# Side-chain swaps in a nanobody against a Mesorhizobium pilus assembly protein

The target is a Mesorhizobium pilus assembly protein, or possibly one domain of it: MAAQEVMANITDDVARKLRTGQLRAVDVAGTNLRDMICTKLQIIVSQDCPNQLLVDLRQYTSFADAATAGFKIQNGDVVLTKGTATQSFSVTAGAAESRNMLRVFYKWPIMTDLLAKSMGGNKTLHFASVTWQNEPFDN

The starting binder is a nanobody (VHH): QVQLVESGGGLVQAEGSLRLSCLVSGDIPDIYFLGWYRQAPGKQREFVARIYSIGRTNYADSVRGRFTISKDNSKKTLYLQMGSLQPEDTAVYYCRLLSDDEYWGQGTQVTVSS

Numbering is sequential along each chain, with no antibody scheme. All structures and binding effects here come from computation rather than experiment.

The site is mostly helical. On the target, L23, V26 and M36 offer nonpolar surface among the charged D13, K17, D27, D35 and K40. The binder meets it with CDR1 (D30, Y32, F33), CDR2 (R50, Y52, I54, R56, N58), CDR3 (R96, L98, D100) and framework residues such as Y37 and F47. Each candidate is built on and compared with the template, the best design so far.

## D100T

With D100T in CDR3, the candidate ranks level with the template. The binder's D100 sits near the like-charged target D13 and hydrogen-bonds through its backbone to target K17. Threonine removes the charge and keeps the bond, so the repulsion seems to cost little. The template stays.

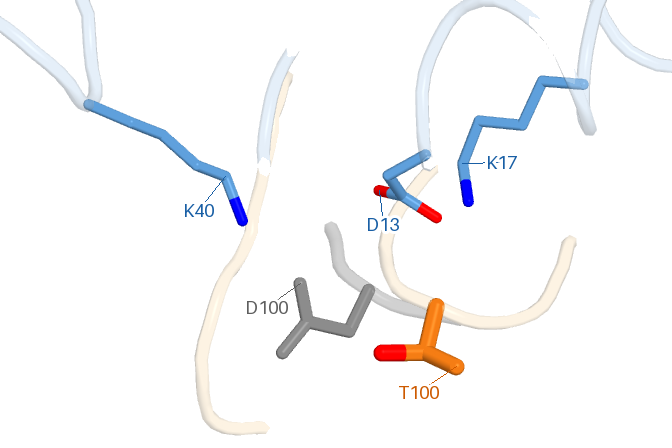
D100T is shown with target D13, K17 and K40, with the old side chain gray, the new one orange and target residues blue. Each close-up shows one of several predicted models, with close polar atoms joined by dashes; the text counts only contacts that most of the models share.

## D100E

D100E also leaves the modelled interaction about as strong as before. The backbone of the longer glutamate bonds to target R16 as well as K17, and binder I54 gains contact with target Q42. These additions bring no clear benefit, and D100 is retained.

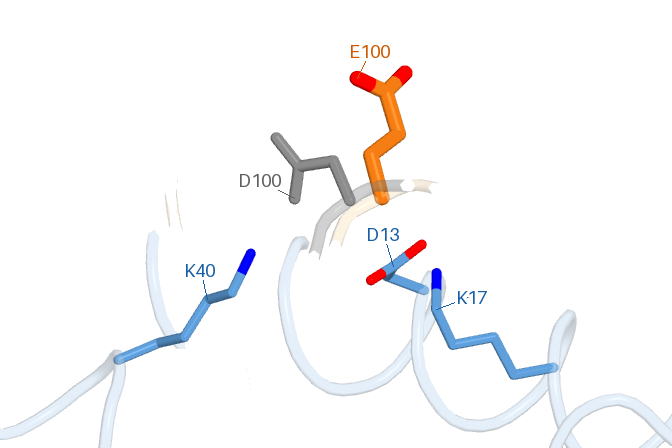
D100E is shown with target D13, K17 and K40.

## F33Y/D100N

F33Y/D100N is inferior by the score and is dropped. No reliable pose emerges, so its contacts are unknown. Binder F33 lies against target L23, where an added hydroxyl might be unwelcome. The tolerance already seen at position 100 casts suspicion on F33Y, though neither swap is tested alone.

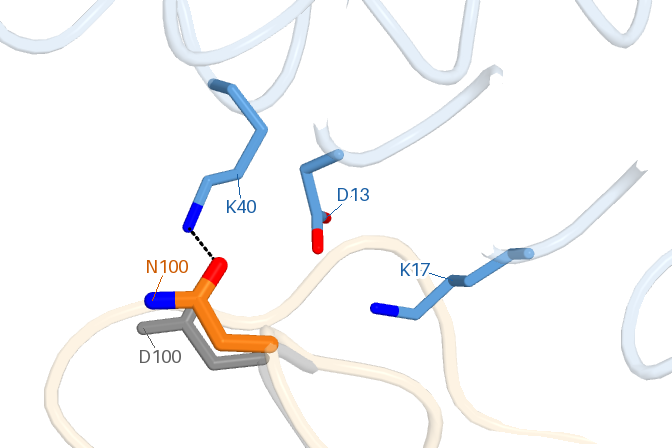
D100N is shown with target D13, K17 and K40.

## D30R/I31G/Y52L

The triple swap D30R/I31G/Y52L ranks far lower, and the model cannot place it with confidence. In the template, D30 rests against target K40, I31 grazes target T39, and Y52 covers target N32, D35 and M36. Arginine beside a lysine, a more flexible CDR1 or the missing aromatic ring could each contribute. None is kept.

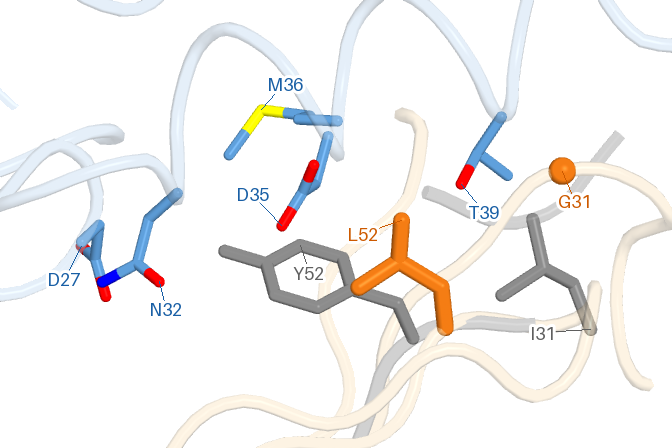
Y52L and I31G are shown with target D27, N32, D35, M36 and T39.

## Y32S/Y52M/L98Q

Under Y32S/Y52M/L98Q the modelled interaction gets weaker, and the pose is uncertain. Binder Y32 normally hydrogen-bonds to target D13 and lies against K17, M36 and K40, while binder L98 contacts target K17 and L23. Removing both tyrosine rings and making the leucine polar plausibly sacrifices too much packing. The template is unchanged.

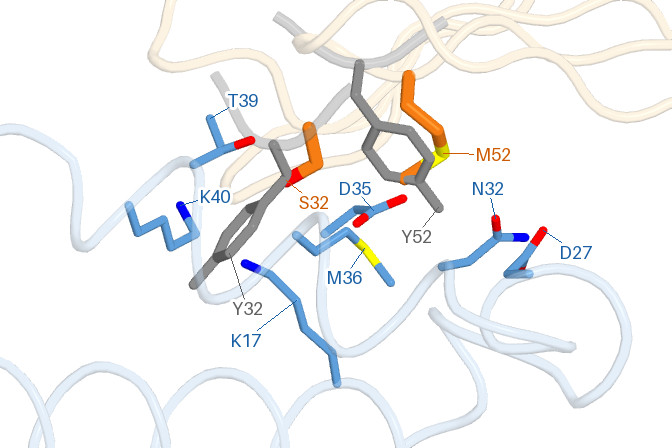
Y32S and Y52M are shown with target K17, D27, N32, D35, M36, T39 and K40.

## Y52F

Y52F in CDR2 ranks far higher and becomes the template. Phenylalanine gives up the tyrosine's hydrogen bond to the backbone of target N32 but still packs against N32, D35 and M36. The ring therefore seems to be the useful part. A partly buried hydroxyl can cost more in lost hydration than its bond repays, although the contacts alone do not explain so large a gain.

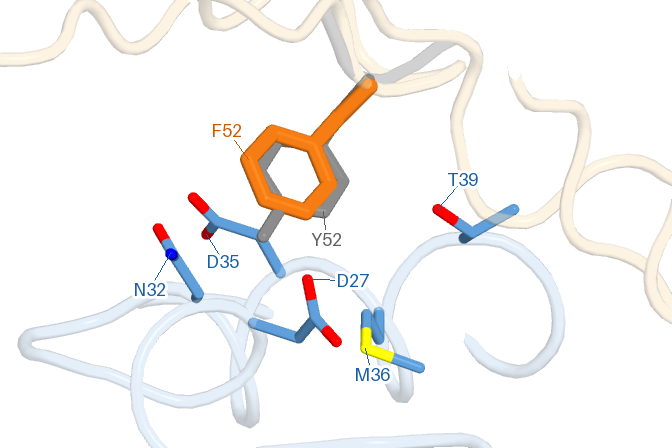
Y52F is shown with target D27, N32, D35, M36 and T39.

## R56G/R96Y

R56G/R96Y is far inferior by the score, with no dependable pose. Binder R56 forms a salt bridge with target D35, despite the nearby R34. Binder R96 pairs with target D27 and bonds to the backbone of Q22. Neither replacement offers a positive charge to these aspartates, a likely cause whose shares cannot be separated. Both arginines stay.

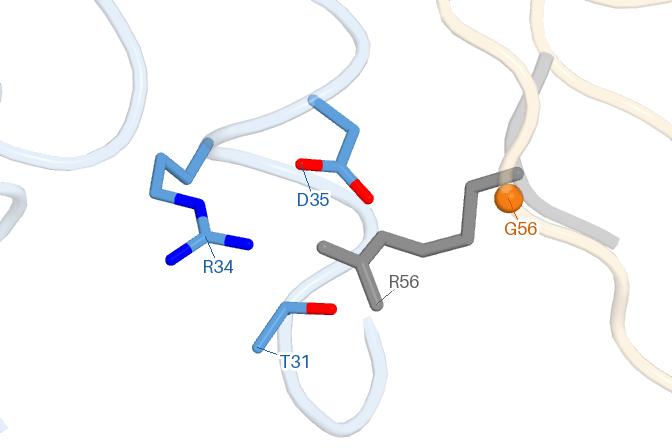
R56G is shown with target T31, R34 and D35.

## I31V/E102Q

The modelled interaction gets stronger with I31V/E102Q, and both swaps enter the template. Valine in CDR1 only brushes target T39, as isoleucine did. In CDR3, glutamine settles against target Q22, which glutamate scarcely reached, while binder F33 loses contact with target L23. A neutral amide may sit more easily at this edge, but the gain belongs to the pair.

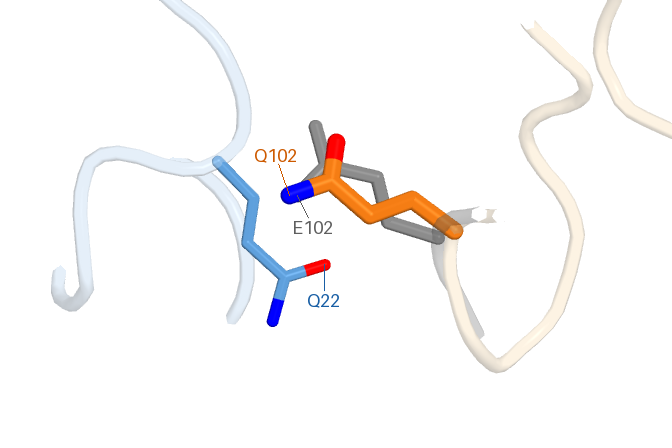
E102Q is shown with target Q22.

## N58P

N58P in CDR2 is on a par with the template by the score and is not adopted here. Proline loses the hydrogen bond to target N32 and only skims T31, N32 and D35. The pose shifts: binder F33 gains target T39 and K40, and binder Y37 gains V26. Meanwhile binder D30 leaves target K40, and binder Y32 leaves D13 and M36. Gains and losses appear to cancel.

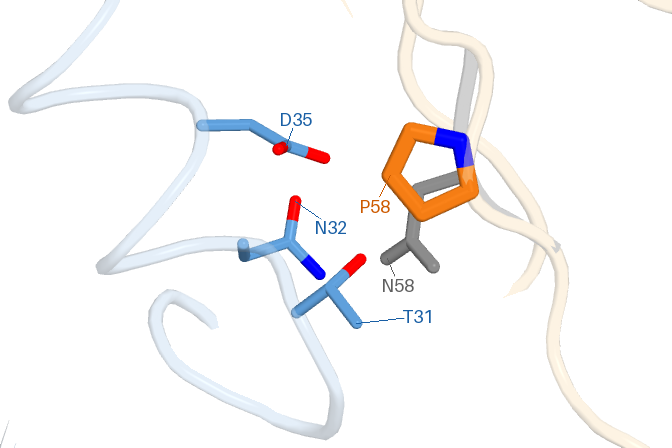
N58P is shown with target T31, N32 and D35, with the old binder laid onto the new pose.

## F33M

F33M ranks far lower and yields no trustworthy pose. In the current template, this CDR1 ring rests on target M36. Methionine is also nonpolar, so hydrophobicity alone seems insufficient, and the flat, rigid shape of phenylalanine probably matters. F33 remains.

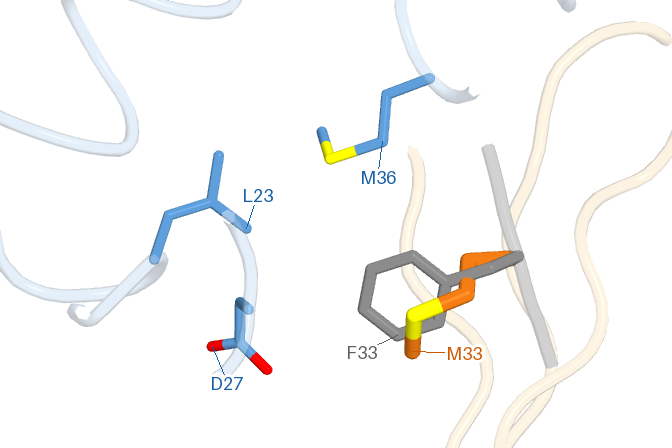
F33M is shown with target L23, D27 and M36, with the variant laid onto the earlier design's pose.

## D30S/F33M/S53G

With D30S/F33M/S53G, the modelled interaction gets far weaker and no pose is well supported. The swaps alter binder side chains that contact target K40, M36 and T39, respectively. F33M alone already produces a large drop, so the result says little about the other two. The candidate is discarded.

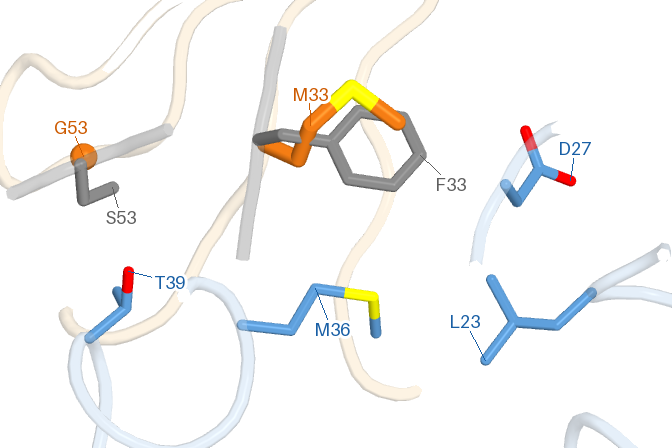
F33M and S53G are shown with target L23, D27, M36 and T39, with the variant laid onto the earlier design's pose.

## D30S/N58P/Q102N

D30S/N58P/Q102N is superior by the score and becomes the template. S30 has no lasting target contact, and P58 again gives up the bond to target N32. The shorter amide of N102 hydrogen-bonds to the backbone of target Q22, where glutamine only packed against that residue.

The pose shifts much as it does with N58P alone. Binder F33 gains target T39 and K40, binder Y37 gains V26, and binder Y32 lets go of D13, M36 and K40. Since proline alone makes no clear difference to the ranking, the gain presumably needs D30S, Q102N or both, perhaps acting through the new pose.

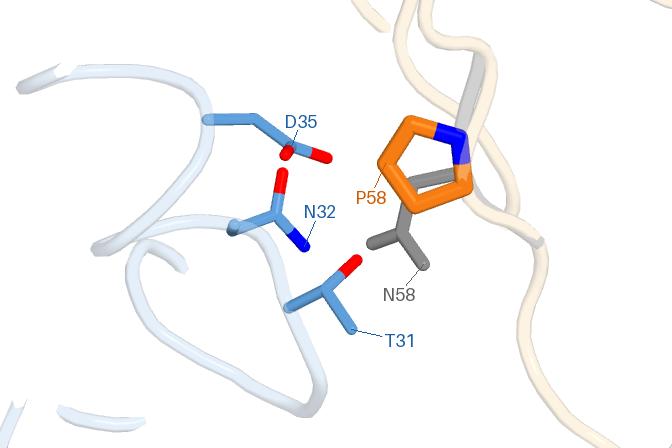
N58P is shown with target T31, N32 and D35, with the old binder laid onto the new pose.

## R50Y/S53V

R50Y/S53V in CDR2 ranks far lower and is set aside. Binder R50 hydrogen-bonds to target N32 and the backbone of D27, and lies against M36. Tyrosine packs against N32 and M36 without those bonds. Valine likewise loses serine's bond to target Q42 and makes only glancing contact. Binder F52 also parts from target N32, and binder L98 from L23 and D27. Added bulk appears a poor substitute for these polar links.

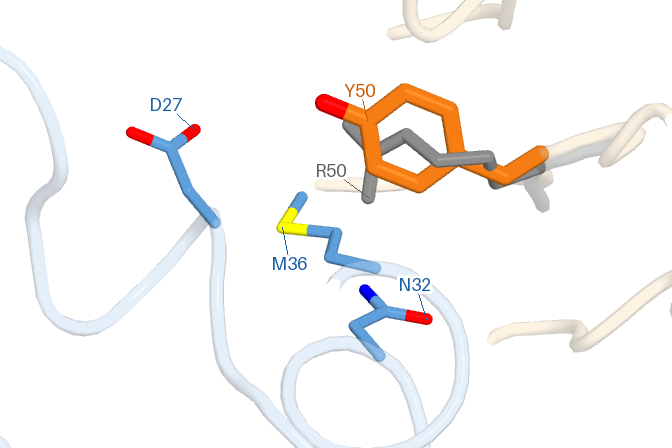
R50Y is shown with target D27, N32 and M36.

## N102V

The single swap N102V makes the modelled interaction far weaker and leaves the pose unresolved. Valine's side chain cannot replace asparagine's hydrogen bond to the backbone of target Q22. Earlier templates manage without that bond using glutamate or glutamine, so valine's nonpolar, branched shape may also be at fault. N102 is kept.

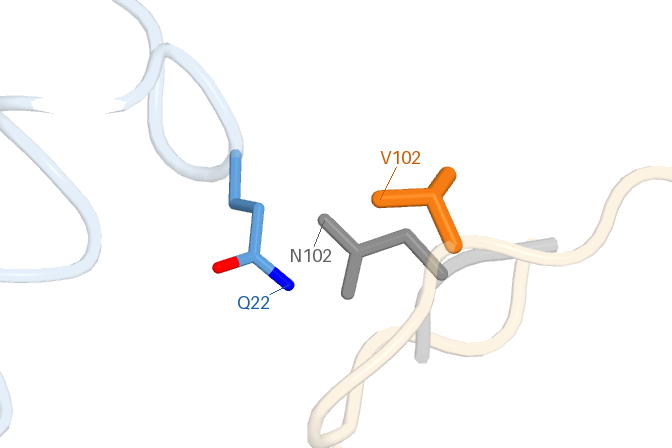
N102V is shown with target Q22.

## I54V

I54V is far inferior by the score, with no convincing placement. Binder I54 in CDR2 fits against target C38, T39 and Q42. Valine is just one carbon smaller, which suggests that this patch needs isoleucine's full reach. The template keeps I54.

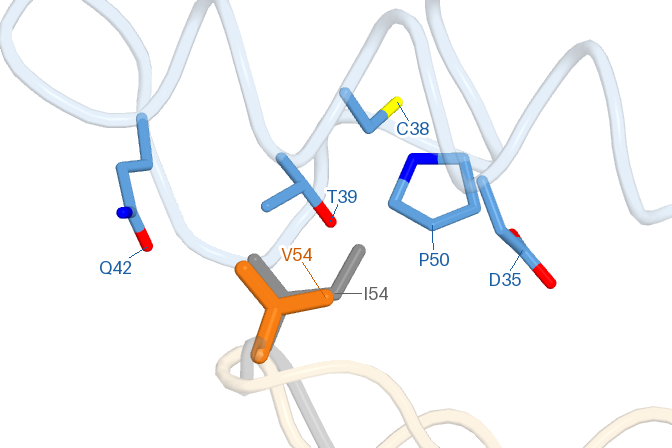
I54V is shown with target D35, C38, T39, Q42 and P50.

## F33W/F52H/I54Y

F33W/F52H/I54Y ranks far lower, has no settled pose and is not carried forward. All three positions pack along the target's helical stretch from N32 to Q42. Tryptophan and tyrosine may crowd it, while histidine puts a polar ring beside target M36. The individual effects cannot be told apart.

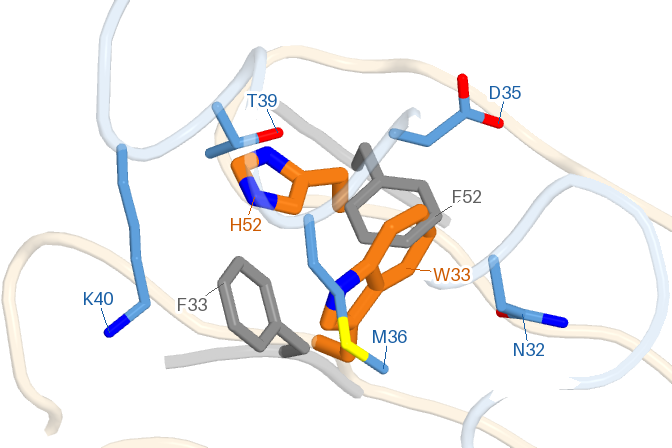
F33W and F52H are shown with target N32, D35, M36, T39 and K40, with the variant laid onto the earlier design's pose.

## F52K/R56H/D100E

For F52K/R56H/D100E, the modelled interaction gets far weaker, and the pose is again in doubt. Lysine replaces the ring beside target M36 with a flexible, charged chain. Histidine, shorter and mostly neutral, is unlikely to preserve R56's salt bridge to target D35. D100E made no difference earlier, but in this pose D100 has a salt bridge to target K17, so it cannot be cleared. The template stands.

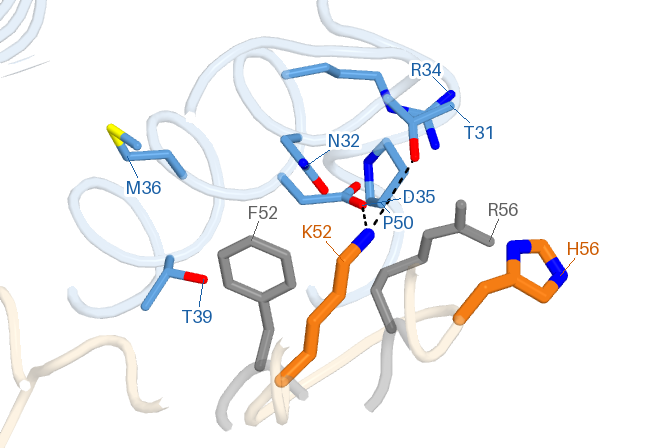
R56H and F52K are shown with target T31, N32, R34, D35, M36, T39 and P50.

## The resulting design

The best design overall comes from the D30S/N58P/Q102N candidate. Relative to the start it carries D30S/I31V/Y52F/N58P/E102N, ranks far higher and has a confidently predicted interface.

Its sequence is: QVQLVESGGGLVQAEGSLRLSCLVSGDIPSVYFLGWYRQAPGKQREFVARIFSIGRTPYADSVRGRFTISKDNSKKTLYLQMGSLQPEDTAVYYCRLLSDDNYWGQGTQVTVSS

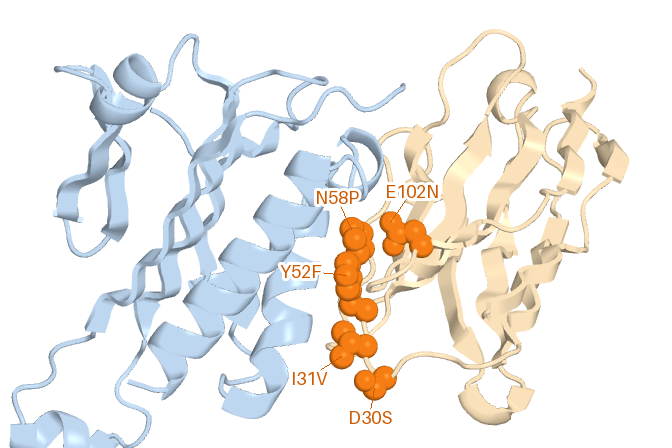
The whole final complex is shown with the target pale blue, the binder pale orange and side chains that differ from the start as orange spheres.

## What this target wants

The predictions favor closely fitted nonpolar side chains along the target helix: phenylalanine at binder 33 against M36, T39 and K40, phenylalanine at 52 against N32, D35 and M36, and isoleucine at 54 against C38, T39 and Q42. Binder Y37, F47 and L98 extend the packing to target V26, N32 and L23, respectively.

Around this core, they favor polar partners. Binder R56 and R96 pair with target D35 and D27, R50 bonds to target N32 and the D27 backbone, and S53 bonds to target Q42, although these four are only tested in combinations. A small amide at binder 102 suits the backbone of target Q22. Position 100 tolerates threonine or glutamate in the starting design, and proline at 58 accompanies the final pose.

The predictions argue against methionine at 33, a hydroxyl on the ring at 52, and valine at 54 or 102. Less specifically, they also disfavor combinations that remove the interface arginines or enlarge the packed core.